The target is a VRR-NUC domain-containing protein from a Caulobacteraceae bacterium, and the sequence shown may be only one domain of it. VRR-NUC domains are a family of nuclease folds.

Target sequence: MRREPLERTIVAKVMAQARSLGWWVMKTHGGSYGTVVGLPDVLAIKDGRAAWIEVKRPGCDPTRVQLHRQRELASFGCAVTTVTSAADARHFLESLQ

The binder is an antibody Fv made of a heavy-chain variable domain (VH) and a light-chain variable domain (VL), each numbered sequentially from its first residue.

Starting design: VH: EVQLQQSGAELVKPGASVKISCKASGYTFTESPMNWVKQSRGKSLEWIGYIDPEDGDTNYNQRFKGKATLTVDKSSSTAYIQLNSLTSEDSAVYYCARNEGDSPSGLYYWGQGTSVTVSS VL: DIVMTQTTSSLSASLGDRVTISCRASQDVQLKLNWYQQKPDGTVKLLLYYVKLLHSGVPSRFSGSGSGTDYSLTISNLEPEDIATYYCQQSQYGRATFGGGTKLEIK

Predicted starting complex, target first:
């Protein structure tokens, strides 16, 4: 059986990349009390800018709720992306600097 | 210097299979995925898929599932694409190209291309 | 399937000119947009990744812009070596598609 990278492993690497670029980083927790449904997995903040990063295994699309949330966050001026690797996340954050 | 050297041109009959090699040098082979791209004469580039040389994991464009099989030989730093059940629609130049990092952040280095001609 | 469209299939310009090549995606690609140069001999090179980041060794006269579904490549101070076909490519969700290409000729 072929193994795919675990999403949690990718999330951890994404957070490490964001920290290395000087971003304050928080992992969101789906299904927690008081949280909105469909939040991206990682919030990164630097110089007053919010960047929201949804993490997926390669070949997996965001859910409809996740896409709606991303559009909503973007409408408030946040940077938003979906990544399938830590390199994607690094390039996204570098493009904002 | 990073180099991707592909095997030579192939002239094959319909229904046959072909295997194209891409030998990598100038970097640690297992650090970057290897991608394959098809270009039919006079047409655009078409992504076939990639293989992670570390564990052999693949990600295919749906159009090429069943047509293409990607493999690697870590000991020789060589990636392969096998194309099965060839038809005239498979006649094209095939490129290998590597990412930088995990994938897919851009195809940084490209092989010279391998022409495959399928004719009766 | 995210379709990438380059509506201009060919264009001519003079040495020293500034040209802009457009690329449109069928849906938001979230800045995962790359540009490639293919020389007439078939050689392909990465120019820009993540819209505007220059690949190593690429001259600064190449620049990129855009967001959402609309992207562009600008080449300033055209040189003879810029005779090539230029492709945009998106990489959303670990899948890639290329635009149809824009062939640049110098008068």

The site is a mixed patch. Its loops are the target's N-terminus (Met1 to Glu4), Pro58 to Pro62, and Thr84 to Ser85. Strand residues Val80 to Thr82 lie among them, and helices contribute Leu67, Gln70 and the stretch from Ala86 to Ser95. Basic side chains (Arg2, Arg3, Arg90) sit near acidic ones (Glu4, Asp61, Asp88), with His91 and Phe92 adding aromatic surface.

Most of the starting contacts came from VL. Its Arg95 paired with target Asp61 and hydrogen-bonded to the backbone of Gly59, Tyr93 lay against Asp61, Pro62 and Thr82, and Gln30 and Lys32 bonded along Thr81 and Thr82. Tyr50 covered Asp88, His91 and Phe92. In VH, Asp102 rested on Ser85. Every structure and every binding effect described here was computed; none was measured.

The first step paired VH S103L with VL R95T. VH Ser103, in CDR-H3, only grazed target Thr84, Ser85 and Asp88, whereas VL Arg95, in CDR-L3, held the salt bridge to Asp61 and the bond to Gly59's backbone. Together the changes were predicted to destabilize the complex, so the starting design remained the running best. The model settled on no reliable pose, so new contacts cannot be read. A likely factor is that threonine has no charge to offer Asp61.

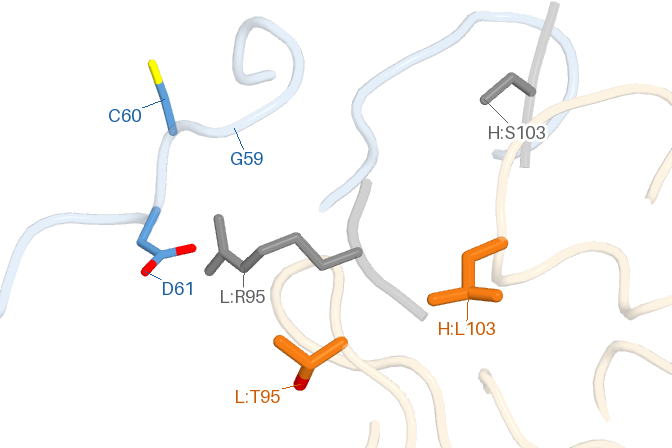
VL R95T and VH S103L, with the old side chains in gray, the new ones in orange, and target Gly59, Cys60 and Asp61 in blue. Only one of the repeated predictions is pictured each time, with dashes for its possible hydrogen bonds; the text counts only contacts that most of the models share.

The next step combined VH E31D, in CDR-H1, with VH S105T, in CDR-H3. Glu31 had no lasting contact with the target, and Ser105 lightly touched Asp88 and His91. The pair scored below the running best, which was kept. No trustworthy pose came with it, and the earlier contacts do not explain why two such mild changes should cost predicted affinity.

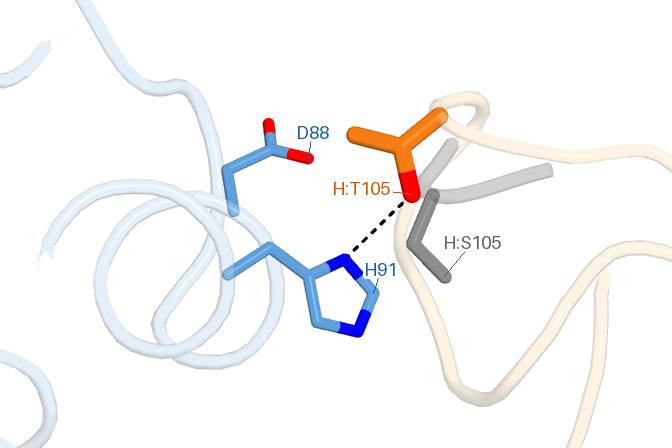
VH S105T beside target Asp88 and His91.

Two CDR-H3 positions then changed at once: VH D102T and VH S105W. Asp102 had rested on target Ser85, and Ser105 had its light touch on Asp88 and His91. The predicted effect was negative, and the running best stood. The binding pose was again uncertain. Tryptophan's bulk may have been hard to fit where a small serine had been, though D102T could equally have contributed.

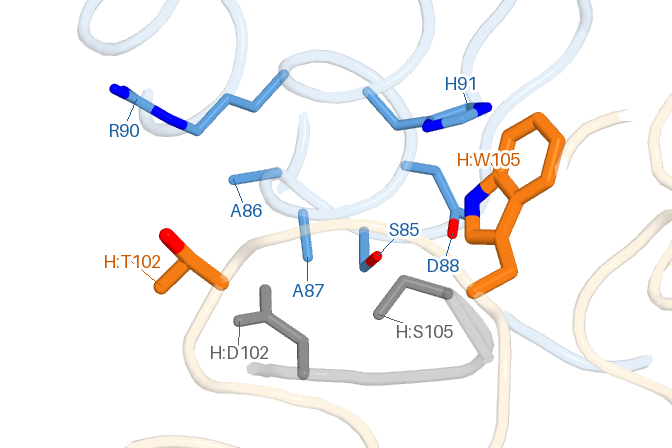
VH S105W and VH D102T, with target Ser85, Ala86, Ala87, Asp88, Arg90 and His91.

VL S91Y came alone. Ser91, in CDR-L3, had made no steady contact with the target. The change was expected to enhance affinity and became the running best. Tyr91 now brushed target Asp88, a modest contact that a larger, polar aromatic side chain could plausibly reach where serine did not.

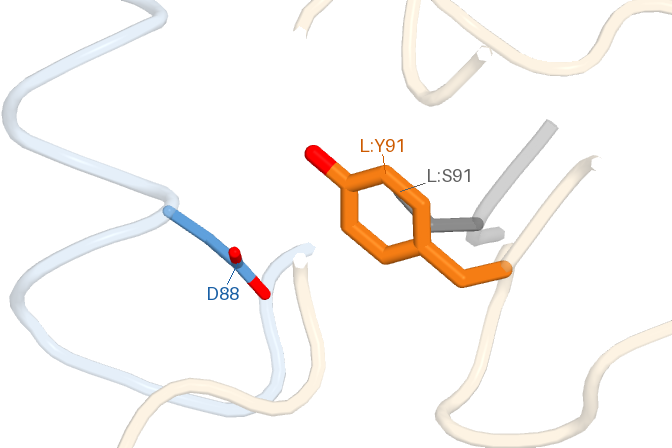
VL S91Y with target Asp88.

The following step made two CDR-L2 changes, VL V51T and VL L53V, at residues that did not steadily touch the target. The pair scored above the running best and replaced it. Neither Thr51 nor Val53 gained a steady contact, so the interface does not account for the predicted gain, and the two changes cannot be separated.

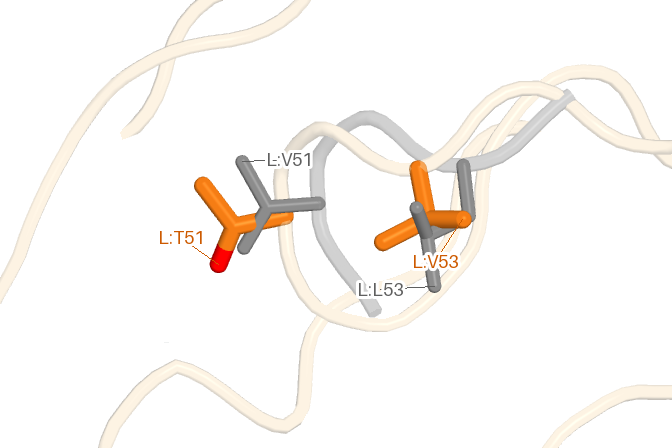
VL L53V and VL V51T, with no target residue close enough to be drawn.

Next came VH D55Y, in CDR-H2, with VL V29I, in CDR-L1. Neither original residue had a lasting contact. Predicted affinity increased, and both changes were carried forward. Tyr55 now reached the edge of target Arg3, perhaps simply because tyrosine is larger than aspartate, while Ile29 still touched nothing steadily. The gain belongs to the pair.

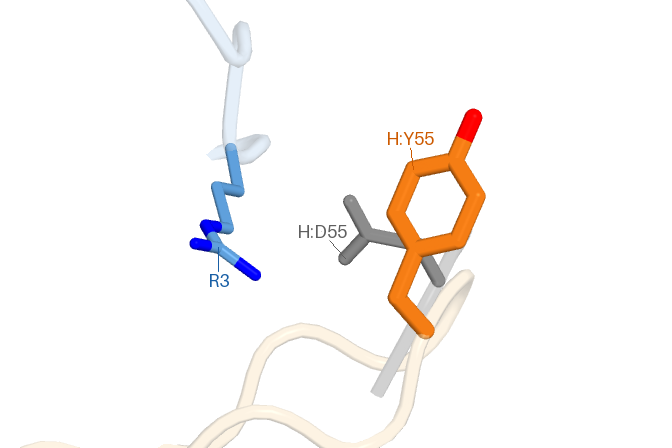
VH D55Y near target Arg3.

VH S103V and VL R95G were then tried together. Ser103 now skimmed target Ser85, Ala87 and Asp88, and Arg95 still held Asp61 and Gly59's backbone. The pair was predicted to destabilize the complex strongly, and the running best was unchanged. No dependable pose emerged. Glycine has no side chain with which to replace arginine's charged contact, which probably mattered, but valine's share is unknown.

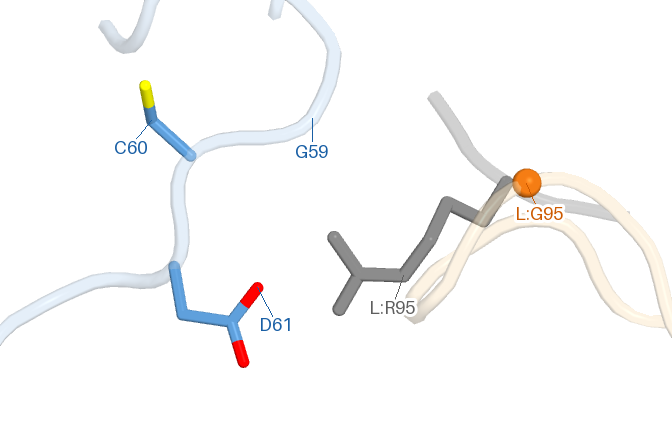
VL R95G, laid onto the earlier design's pose, with target Gly59, Cys60 and Asp61.

The next step put VL Y91A beside VL R95K. Tyr91 lightly touched target Asp88 and His91; Arg95 kept its salt bridge and backbone bond. This pair scored far below the running best, which stayed in place, and its pose could not be trusted. Lysine keeps the positive charge, so lost charge cannot be the reason here. Lysine may be a poor stand-in for arginine's paired contacts, or the loss of the tyrosine may have weighed more.

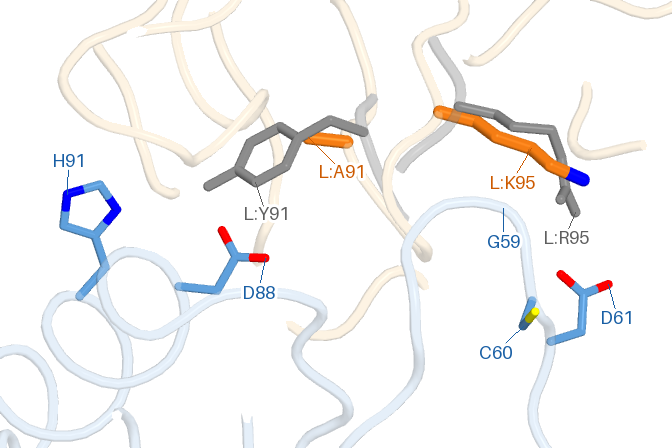
VL R95K and VL Y91A, with target Gly59, Cys60, Asp61, Asp88 and His91.

VH Y55D, which restored the original aspartate, was joined by VH P104N in CDR-H3. Tyr55 grazed target Arg3, and Pro104 lay against Asp88. The predicted effect was close to neutral, and the running best was retained. The pose shifted: Asp55 now rested on Met1, Asn104 skimmed Ala87 and His91, and the backbone of VH Ser103 gained hydrogen bonds to Arg90 and His91, while VL Tyr50 lost its packing on Ser95. These gains and losses may roughly have offset each other.

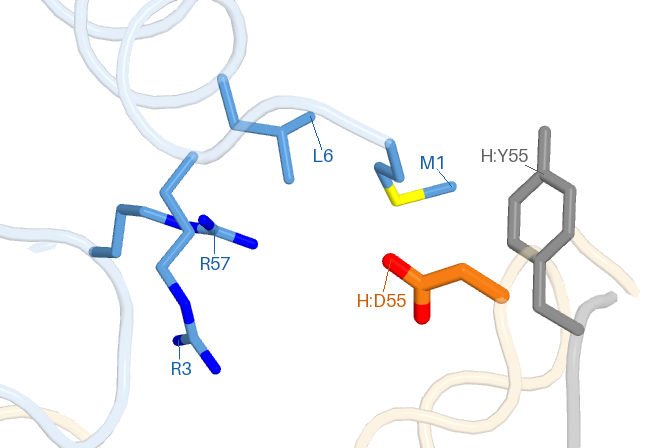
VH Y55D with target Met1, Arg3, Leu6 and Arg57.

VL Y50D, in CDR-L2, was tested with VL R95A. Tyr50 covered target His91, Phe92 and Ser95, and Arg95 was still bound to Asp61 and Gly59's backbone. Together they were expected to reduce affinity greatly, and the running best held. The model offered no firm pose. The pair removed an aromatic surface at one position and a positive charge at the other, and either loss could have contributed.

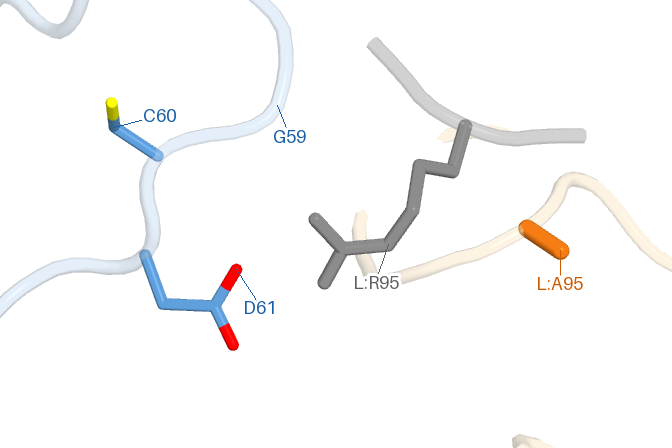
VL R95A, laid onto the earlier design's pose, with target Gly59, Cys60 and Asp61.

VH S32I, in CDR-H1, was a single change at a residue without steady target contact. It scored level with the running best and was not adopted. Ile32 found no lasting contact either. Elsewhere, VH Asp57 came close to the like-charged Glu4 of the target, and VL Tyr50 lost its packing on Ser95. A greasy side chain that meets no partner would be expected to add little.

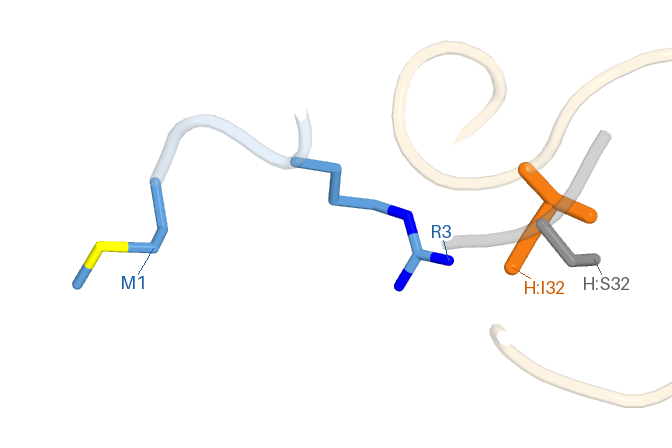
VH S32I with target Met1 and Arg3.

Two VL contact residues were then changed together, Q30T in CDR-L1 and Y93N in CDR-L3. Gln30 bonded to target Gln70 and to the backbone of Thr82 and packed on Thr81. Tyr93 shared a backbone-to-backbone hydrogen bond with Gly59 and covered Asp61, Pro62 and Thr82. The predicted effect was strongly negative, leaving the running best as it was. No secure pose was found. Both replacements are smaller, so lost contact surface is a reasonable suspicion.

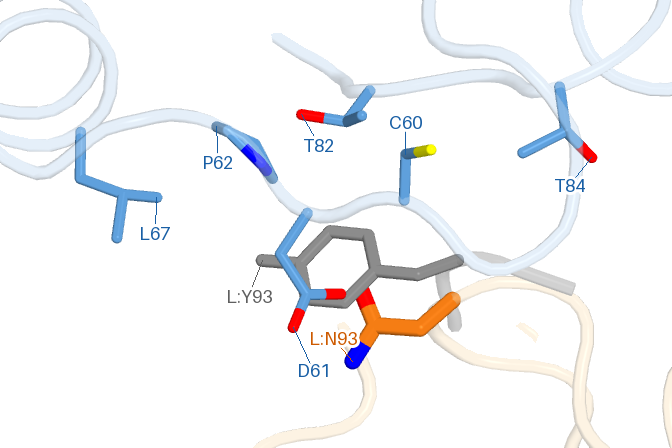
VL Y93N with target Cys60, Asp61, Pro62, Leu67, Thr82 and Thr84.

VH D102Y and VH S103P followed in CDR-H3. In the running best, Asp102 no longer held a steady contact, and Ser103 skimmed target Ser85, Ala87 and Asp88. Predicted affinity was essentially unchanged, and the pair was set aside. Tyr102 lay against Glu4, while Pro103 moved its light touch to Pro58 and Thr84. The new contacts may merely have replaced the old ones.

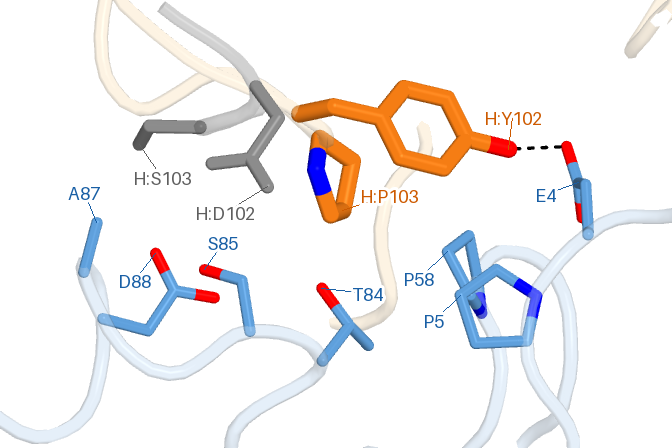
VH D102Y and VH S103P, with target Glu4, Pro5, Pro58, Thr84, Ser85, Ala87 and Asp88.

VH S105K was made alone, where Ser105 touched target Asp88 and His91 lightly. It was predicted to destabilize the complex by a wide margin, and the running best was kept. Lys105 only skimmed His91 and no longer touched Asp88. The long, charged side chain apparently did not suit this spot, even with an acidic residue nearby.

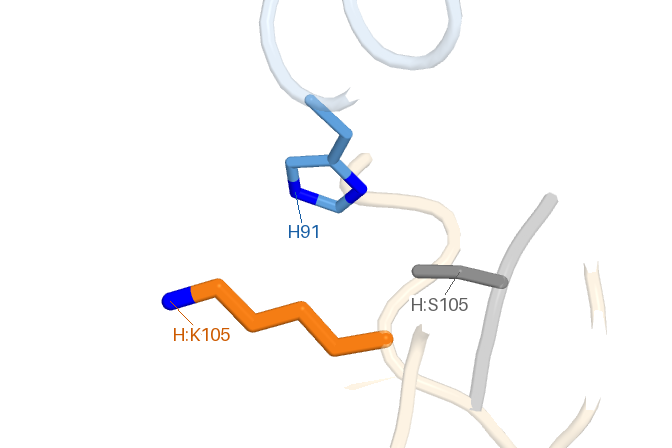
VH S105K with target His91, the old binder laid onto the new pose.

VH D102R was next combined with VL Y93I. Asp102 had no steady contact, whereas Tyr93 still had its backbone bond to target Gly59 and its packing on Asp61, Pro62 and Thr82. The pair fell far below the running best, which remained. The pose was not reliable. Isoleucine lacks tyrosine's aromatic ring and polar group, a plausible cause, although the charge reversal at position 102 may also have hurt.

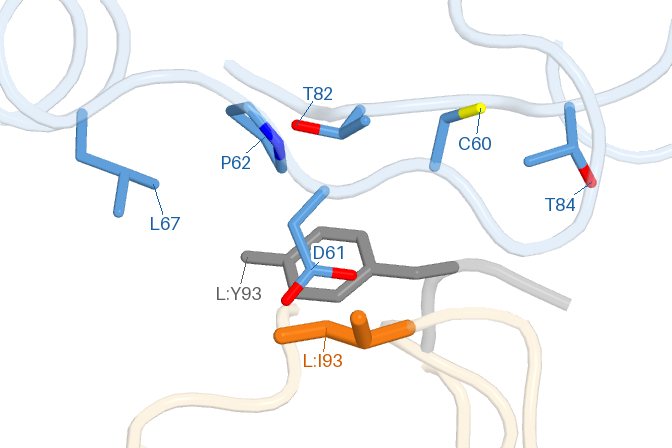
VL Y93I, laid onto the earlier design's pose, with target Cys60, Asp61, Pro62, Leu67, Thr82 and Thr84.

VH P104L was then paired with VH S105T. Pro104 lay against target Asp88, and Ser105 touched Asp88 and His91 only lightly. The combination was predicted to stabilize the complex and became the running best. Leu104 made no steady contact, but Thr105 packed on Ala87, Asp88 and His91. Threonine's slightly larger side chain may explain that fuller contact; S105T had been in a losing pair earlier, so its value may depend on its surroundings.

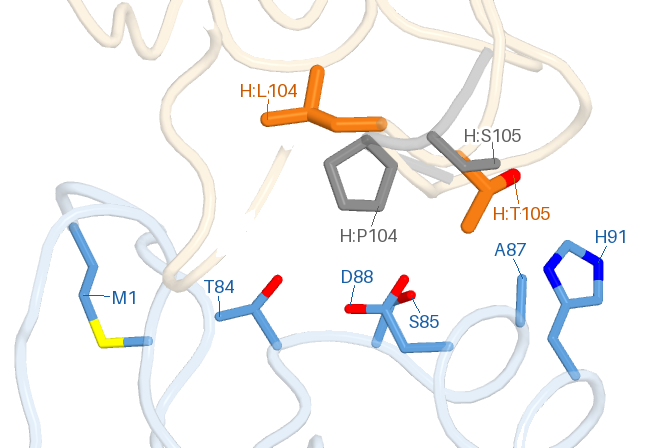
VH S105T and VH P104L, with target Met1, Thr84, Ser85, Ala87, Asp88 and His91.

Three VH changes came together next: P53A in CDR-H2, and N99S and L104P in CDR-H3, the last restoring the original proline. None of the three residues had a steady target contact. The set scored above the running best and was carried forward. Pro104 now lay on target Pro58, and VH Glu100 gained a salt bridge with Arg90, while Thr105 gave up its packing on Ala87, Asp88 and His91. The new pairing of opposite charges may have outweighed that loss, but no single change can be credited.

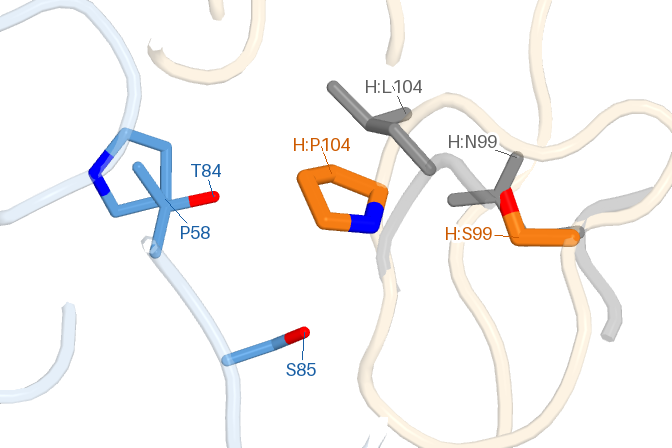
VH L104P and VH N99S, with target Pro58, Thr84 and Ser85.

That last running best is the overall best, and it is predicted to bind far more strongly than the starting design. It carries P53A, D55Y, N99S and S105T in VH, and V29I, V51T, L53V and S91Y in VL.

Final design: VH: EVQLQQSGAELVKPGASVKISCKASGYTFTESPMNWVKQSRGKSLEWIGYIDAEYGDTNYNQRFKGKATLTVDKSSSTAYIQLNSLTSEDSAVYYCARSEGDSPTGLYYWGQGTSVTVSS VL: DIVMTQTTSSLSASLGDRVTISCRASQDIQLKLNWYQQKPDGTVKLLLYYTKVLHSGVPSRFSGSGSGTDYSLTISNLEPEDIATYYCQQYQYGRATFGGGTKLEIK

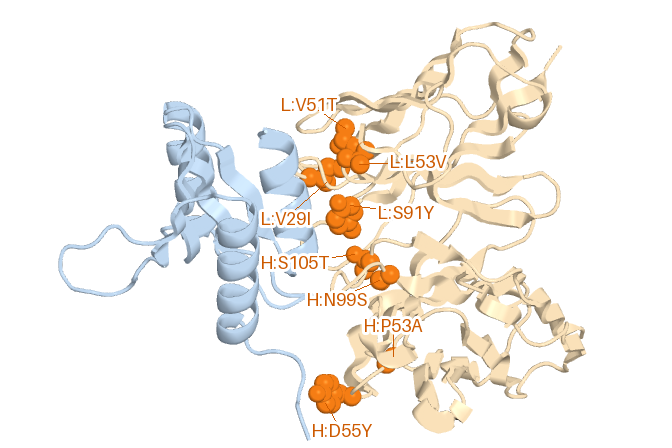
The whole final complex, with the target in pale blue, the binder in pale orange, and the side chains that differ from the start as orange spheres.

What this target wants, as far as the predictions show, is a VL that keeps its anchors. They favor arginine at VL 95, facing Asp61 and the backbone of Gly59: threonine, glycine, lysine and alanine all fell short there, though always alongside another change. They also favor tyrosine at VL 93, against Asp61, Pro62 and Thr82, and at VL 50, over His91, Phe92 and Ser95. Gln30, bonding to Gln70 and Thr82, is best left alone too. The evidence for these three also comes only from paired changes. VL Lys32, bonded to Thr81 and Thr82, was never varied. Tyrosine at VL 91 has clearer support, because it raised predicted affinity on its own.

In VH, the final model has Glu100 paired with Arg90, Asp102 bonded to the backbone of Ala86 and Ala87, Ser103 bonded to Asp88, and Pro104 against Pro58. These suggest an acidic side chain facing Arg90 and small or polar ones along Ala86 to Asp88. The preference is loose, since tyrosine at 102 with proline at 103 scored about level. VH 105 favors something small: lysine alone was strongly unfavorable, tryptophan did poorly in company, and threonine's result varied with its partners. At VH 55, tyrosine arrived with a gain and now packs on Arg2, yet a pair that restored aspartate came out about even, so that position looks tolerant.

The predictions therefore advise against trading away the VL tyrosines or Arg95, and against a long, charged side chain at VH 105. Changes away from the contacts, such as those in CDR-L2, can still raise predicted affinity for reasons the interface does not reveal.